Client: The target is a BUB1 N-terminal domain-containing protein from Percomorphaceae: ISYQDPIALFSHVFSKGVGTRTAAFYMAWAQQFEQKSMNEQADVVYQKALENQAQPTDAVLHHYRLEEVSQTSAKADQCAPSPPITTKI

The starting minibinder is: QAASLDPGLKELIIKFFQTIIKNFNPNRIKKAKRLLKEVEKELEAASSSSSSLERRERLRRRRRRLLRILALAKIFRDAFPDFIAELQSSDD

The two are predicted to dock like this:
Amino acid sequence: ISYQDPIALFSHVFSKGVGTRTAAFYMAWAQQFEQKSMNEQADVVYQKALENQAQPTDAVLHHYRLEEVSQTSAKADQCAPSPPITTKI
Amino acid sequence: QAASLDPGLKELIIKFFQTIIKNFNPNRIKKAKRLLKEVEKELEAASSSSSSLERRERLRRRRRRLLRILALAKIFRDAFPDFIAELQSSDD
Repeated sequence: ISYQDPIALFSHVFSKGVGTRTAAFYMAWAQQFEQKSMNEQADVVYQKALENQAQPTDAVLHHYRLEEVSQTSAKADQCAPSPPITTKI
Repeated sequence: QAASLDPGLKELIIKFFQTIIKNFNPNRIKKAKRLLKEVEKELEAASSSSSSLERRERLRRRRRRLLRILALAKIFRDAFPDFIAELQSSDD
């Protein structure tokens, strides 16, 4: 197990069904993606938190709104998929 | 199913959260709140003066980062005891 990669740690714990109702778990997980500038993946984690009604839900929504505002200039929420653009093709 | 976690994995995630909590100790939260007030004050001054767009944008990014830090700190400190109890009760 690569404990130097917290993202793998969180993913594995999530697959076991632990922490799925705890906001702190999701926020720590999303923060790891954000620290690596992987904001799309962080957004997926926030969505999972809301879908599973992680407690406290109000705190998740508040933090997610702050994240959404930060990414307003990069809102590619349209039908066109983000071009994967590539550092490597 | 929420199968029991391997005890080694459980310990790792607990230690990871404990490290996060140390980074959000009360003194750092108080400092972040003070810095947020300073940034908001500078943003108000920048809005009423001819400050550059780059400076205003930098201040807005710093404000958002401080707000996210405080929101995260509140989540971790409020939920940490319950999360630890959940991990320990899942297979101990």

Consultant: All structures and outcomes here are computed predictions, with nothing measured in an assay.

Client: What do A3D and E86F do? The binder's Ala3, in the opening loop, shares a backbone hydrogen bond with target Lys16, and Glu86, in helix 3, grazes target Val18, Gly19 and Thr22.

Consultant: By the model, this variant is less likely to bind, so both edits are dropped. It has no reliable pose. An aromatic ring may crowd that target loop, but either edit could be responsible.

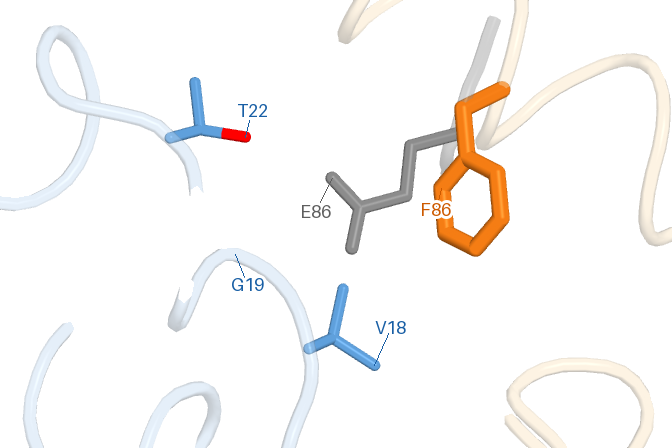
E86F near target Val18, Gly19 and Thr22, with the variant laid onto the earlier pose, the old side chain gray, the new one orange and target residues blue. Dashes in these pictures mark polar contacts in a single prediction; a bond that most other predictions lack is treated as absent in the text.

Client: And E57R with A79G, both in helix 3? Glu57 has no stable contact, while Ala79 brushes target Thr22, Ala24 and Pro56.

Consultant: The pair is far more likely to bind, by the model, and becomes the working design. Arg57 forms a salt bridge with target Asp77, and Gly79 still brushes Thr22 and Ala24. Removing an acid near Asp77 may help, as may leaving more room at position 79.

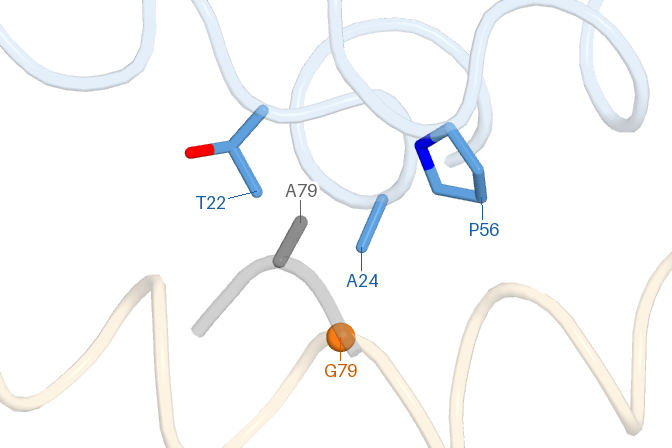
A79G beside target Thr22, Ala24 and Pro56.

Client: R61M replaces a helix 3 arginine that lies against target Asp77 and forms a salt bridge with it.

Consultant: The predicted chance of binding holds level, and Arg61 stays. Methionine finds no lasting contact, so this bridge seems dispensable, perhaps because the binder's Arg57 also reaches Asp77.

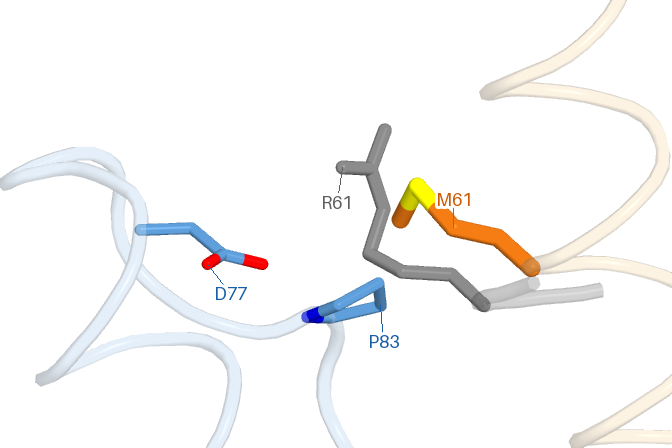
R61M with target Asp77 and Pro83.

Client: What about F17I, I20M and R64E? In helix 1, Phe17 rests on target Phe10, Ala24 and Ala28, and Ile20 on Ala28. Arg64, in helix 3, touches target Val69 and hydrogen-bonds to Ser73.

Consultant: The model finds it about as likely to bind, and none is kept. Ile17 and Glu64 lose their contacts, while Met20 holds target Ala28. The binder's Phe80 moves against target Ala24 and Ala28, possibly making up for the missing ring.

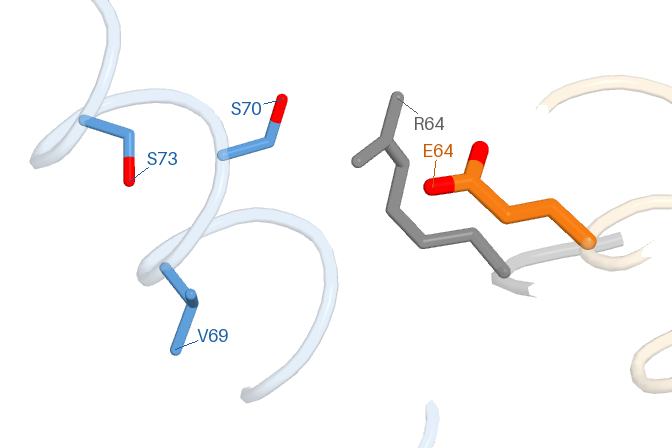
R64E near target Val69, Ser70 and Ser73.

Client: F83R and L87F come late in helix 3, where Phe83 meets target Gly19 and Phe25, and Leu87 meets Val18.

Consultant: Binding becomes far less likely by the model, which cannot place the binder with confidence. Both are discarded. Arginine may put a charge into a nonpolar patch, or the ring at 87 may not fit.

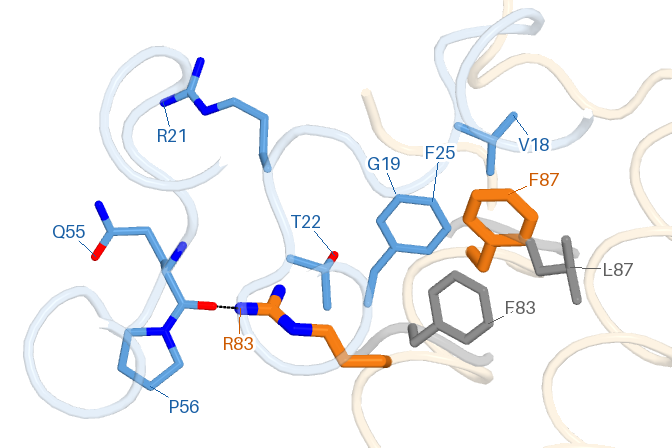
F83R and L87F with target Val18, Gly19, Arg21, Thr22, Phe25, Gln55 and Pro56.

Client: How about L5F with R57K? Leu5, in the opening loop, covers target Val13, Lys16 and Val18, and Arg57 pairs with target Asp77.

Consultant: The prediction hardly moves, and the working design stands. Phe5 covers the same residues, while Lys57 loses the salt bridge. That suggests the bridge itself is not the main source of the earlier gain.

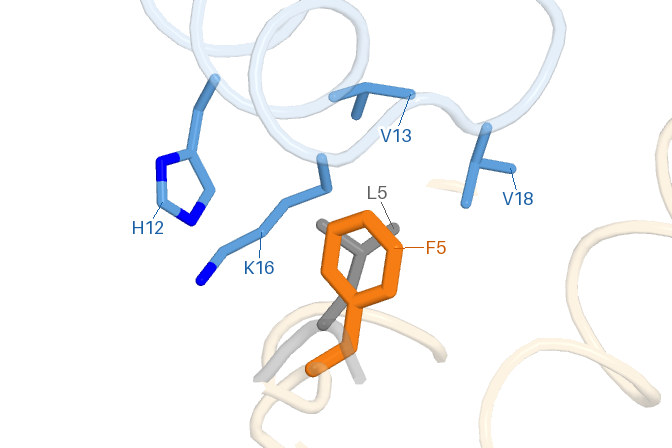
L5F beside target His12, Val13, Lys16 and Val18.

Client: Take R68S and L72H, midway along helix 3. Arg68 forms salt bridges with target Glu34 and Glu67 and leans on Leu66. Leu72 sits against target Gln31 and His63.

Consultant: This variant is less likely to bind, by the model, and is set aside. Ser68 only grazes target His63, His72 meets Met27 and His63, and the binder's Leu67 leaves target Leu66. Serine is probably too short to serve the acidic patch, though histidine's polarity may also cost something.

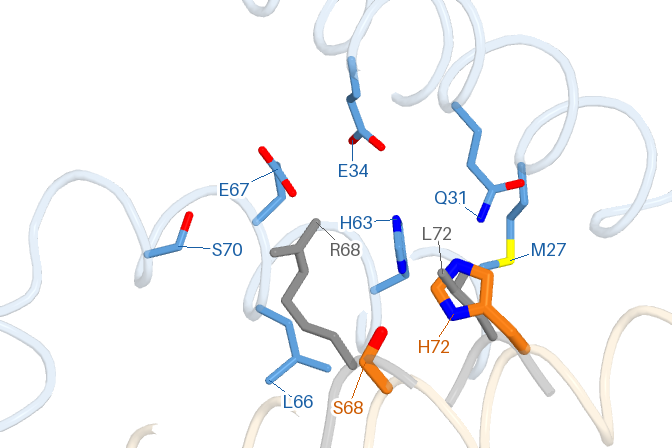
L72H and R68S among target Met27, Gln31, Glu34, His63, Leu66, Glu67 and Ser70.

Client: R65K changes a helix 3 arginine with no consistent target contact.

Consultant: Predicted binding is essentially unchanged, so Arg65 remains. Lysine keeps the charge and likewise finds no partner.

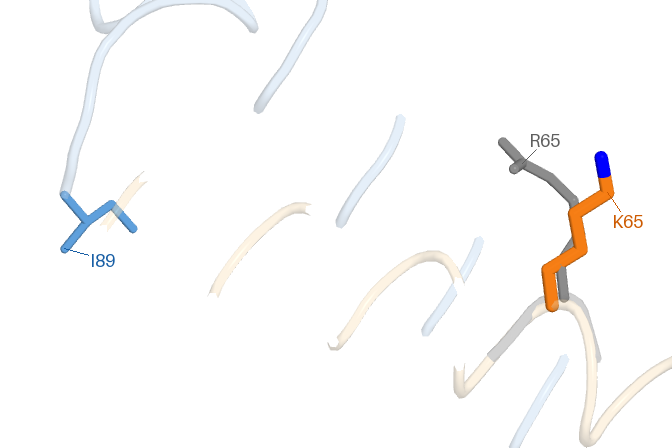
R65K near target Ile89.

Client: And Q1S? Gln1, at the tip of the opening loop, has no firm hold on the target.

Consultant: The model rates it more likely to bind, and Ser1 joins the working design. Its backbone hydrogen-bonds to that of target Lys16, and the binder's Arg68 gains a hydrogen bond to target Ser70. A smaller side chain may let the terminus settle closer.

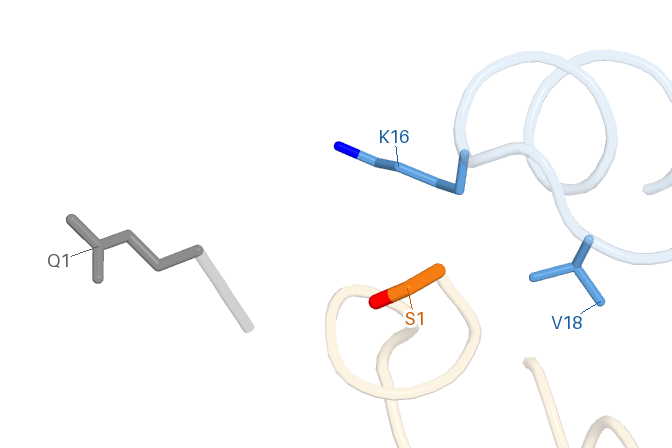
Q1S near target Lys16 and Val18, with the old binder laid onto the new pose.

Client: S1D alters that serine bonded to target Lys16. With it comes E86D, where Glu86 now lies on target Val18 and hydrogen-bonds to the backbone of Gly19.

Consultant: Together they make binding less likely in the model, and neither is adopted. Both aspartates merely skim the target, and both hydrogen bonds disappear. Aspartate may be too short at 86, or may unsettle the terminus.

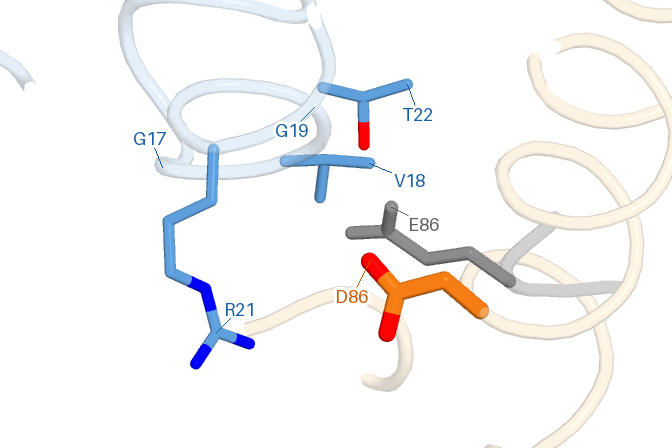
E86D beside target Gly17, Val18, Gly19, Arg21 and Thr22.

Client: What if L5F and E86D accompany R68Q? Leu5 and Glu86 both touch target Val18, among their other contacts. Arg68 lies along target Leu66, pairs with Glu67 and hydrogen-bonds to Ser70.

Consultant: The modelled chance of binding falls, so the working design is retained. Phe5 keeps leucine's contacts, and Asp86 bonds to target Gly19 but leaves Val18. Gln68 hydrogen-bonds to target Glu67 and the Leu66 backbone, yet cannot form a salt bridge. The binder's Ser1 and Leu67 lose contacts too. The missing positive charge is a plausible cause, but E86D is also suspect.

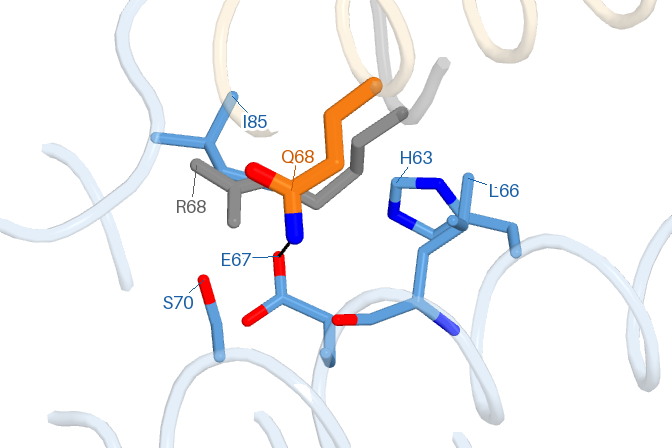
R68Q with target His63, Leu66, Glu67, Ser70 and Ile85.

Client: Consider I13W and R68F. Ile13, in helix 1, nestles against target Leu9 and Phe10, and Arg68 has those same contacts around target Glu67.

Consultant: By the model, this variant is far less likely to bind, with no trustworthy pose, and it goes no further. Tryptophan may overfill its space, and phenylalanine offers the acidic patch no charge.

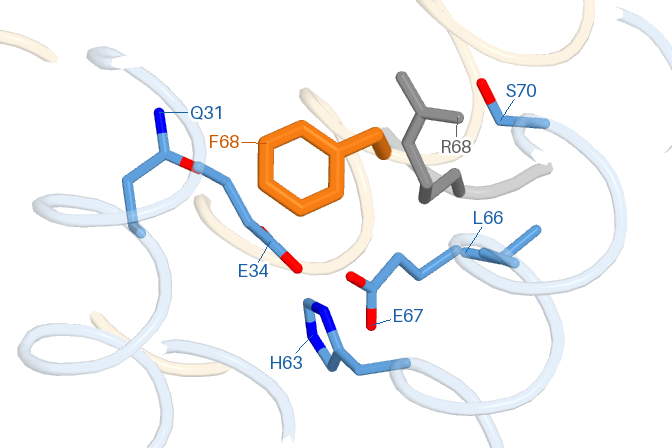
R68F among target Gln31, Glu34, His63, Leu66, Glu67 and Ser70.

Client: L9I changes the binder's Leu9, in helix 1, which touches the target's own Leu9.

Consultant: It is neither more nor less likely to bind, by the model, and leucine stays. Ile9 shifts to target Tyr3 and His12, while the binder's Leu12 takes over target Leu9. The nonpolar contacts seem simply to rearrange.

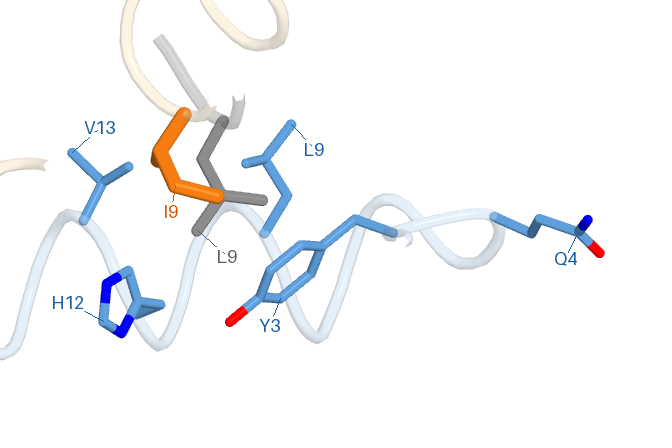
L9I near target Tyr3, Gln4, Leu9, His12 and Val13.

Client: What of D6S, I69Y and F76L? Asp6, in the opening loop, has no regular partner. In helix 3, Ile69 touches target Thr87 and Ile89, and Phe76 covers target Ala24, Met27 and Ala28.

Consultant: Binding is more likely, by the model, and all three enter the working design. Ser6 stays free, Tyr69 lies on target Ile85 and Ile89, and Leu76 keeps the ring's partners. The binder's Asn23 and Phe24 also reach target Thr86. A better grip on the target's tail could explain the gain, though no edit can be credited alone.

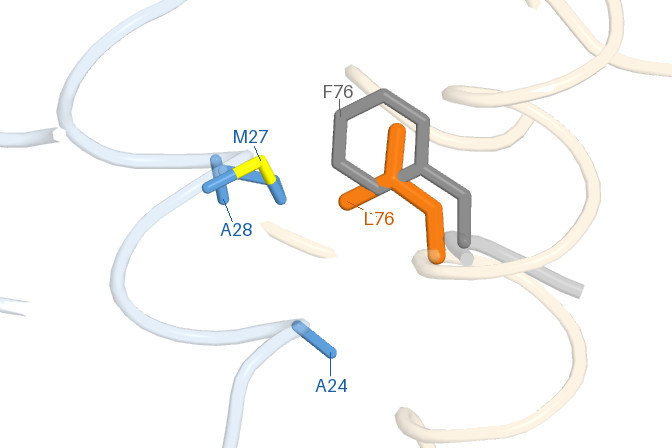
F76L against target Ala24, Met27 and Ala28.

Client: And L72F with G79L? Leu72 rests on target Met27 and Gln31, and Gly79 lightly touches target Thr22 and Ala24.

Consultant: The model makes binding far less likely and yields no dependable pose, so both are rejected. Each adds bulk where helix 3 runs close to the target, and either might push the surfaces apart.

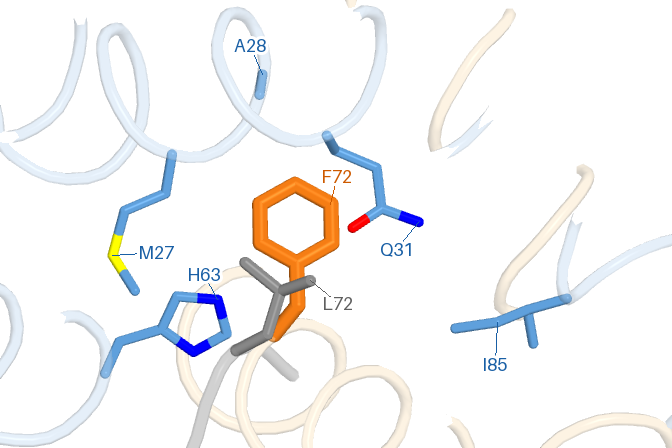
L72F with target Met27, Ala28, Gln31, His63 and Ile85.

Client: A71V enlarges a helix 3 alanine that contacts target His63.

Consultant: The predicted likelihood of binding is much the same, and the edit is not kept. Valine adds target His62, but the binder's Leu67 and Tyr69 each give up packing, perhaps offsetting it.

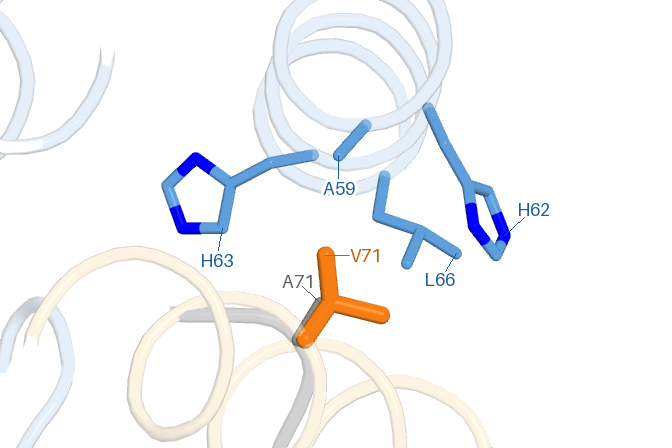
A71V beside target Ala59, His62, His63 and Leu66.

Client: How do R28I and R57F fare? Arg28, in helix 2, hydrogen-bonds to the backbone of target Thr86 and touches Ile89. Arg57 by now only grazes target Asp77.

Consultant: The model sees no real difference, so both arginines remain. Neither replacement holds the target, but the binder's Leu35 picks up target Ile89, and Arg68 gains target Tyr46 and His63. Neither replaced arginine appears essential.

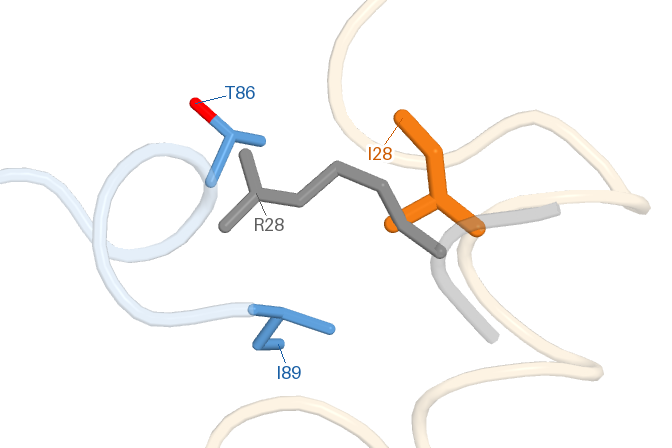
R28I near target Thr86 and Ile89.

Client: What about A71I and S90F? Ala71 touches target His63, and Ser90, in the closing loop, has no settled contact.

Consultant: This pair is more likely to bind, by the model, and is carried forward. Ile71 spans target Ala59, His62 and His63. Phe90 covers target Lys16 and Val18, while the binder's Leu5 leaves Val13 and Val18 and the opening loop rearranges its hydrogen bonds. Both edits probably bury more nonpolar surface, but their shares are unknown.

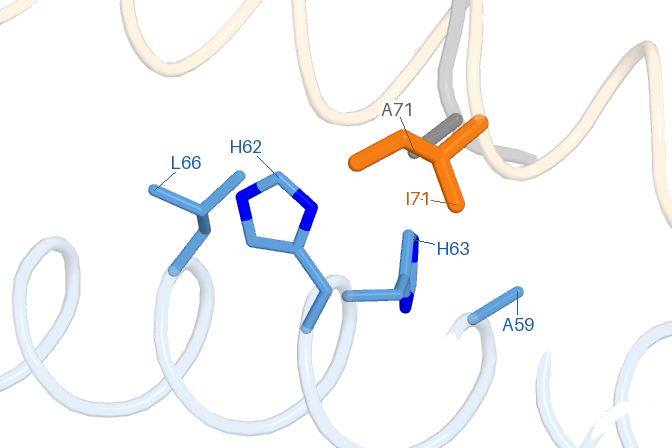
A71I with target Ala59, His62, His63 and Leu66.

Client: And F80Y with D92N? Phe80, in helix 3, skims target Ala24, and the terminal Asp92 forms a salt bridge with target Lys16.

Consultant: Binding is predicted to be about equally likely, and neither is taken up. Tyr80 skims the same alanine, and Asn92 loses the bridge, which may be worth little at a flexible chain end.

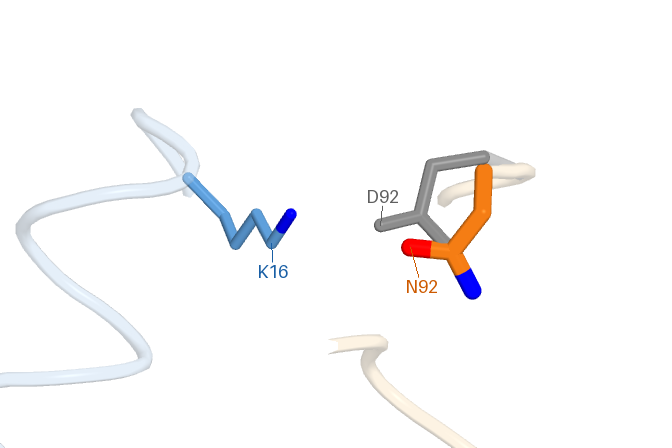
D92N near target Lys16.

Client: Which design comes out best overall?

Consultant: The one carrying Q1S, D6S, E57R, I69Y, A71I, F76L, A79G and S90F. By the model, it is far more likely to bind than the start and has a confident interface. Its sequence is: SAASLSPGLKELIIKFFQTIIKNFNPNRIKKAKRLLKEVEKELEAASSSSSSLERRRRLRRRRRRLLRYLILAKILRDGFPDFIAELQSFDD

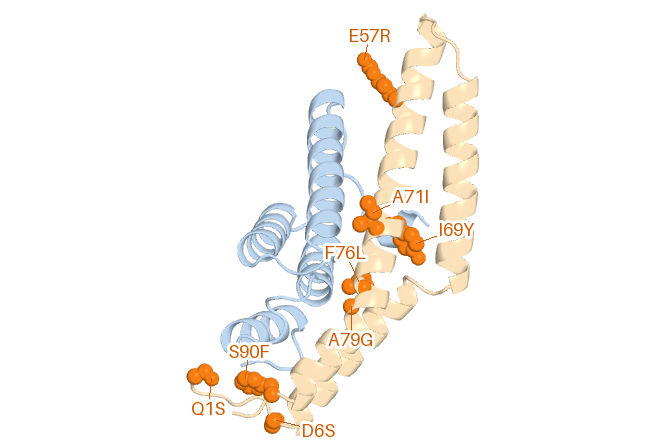
The whole final complex, with the target pale blue, the binder pale orange and side chains that differ from the start as orange spheres.

Client: What does this target want from a binder?

Consultant: The predictions favor a nonpolar face built from helices 1 and 3. Binder residues 9, 12, 13, 16 and 17 cover the target from Tyr3 to Val13, while Leu72, Ile75 and Leu76 gather around target Met27. Phe83, Leu87 and Phe90 cover the target's Val18 region, where Glu86 reaches the Gly19 backbone.

They also favor arginine at 68 for target Glu34 and Glu67, and serine at 1 beside target Lys16. Isoleucine at 71, tyrosine at 69 and glycine at 79 belong to improved combinations. Individual salt bridges from 57, 61 and 92 seem optional.

The predictions argue against extra bulk at 13, 72, 79 or 87, a charge at 83, shortening Glu86 and removing the charge at 68, although each of those warnings comes from combined edits.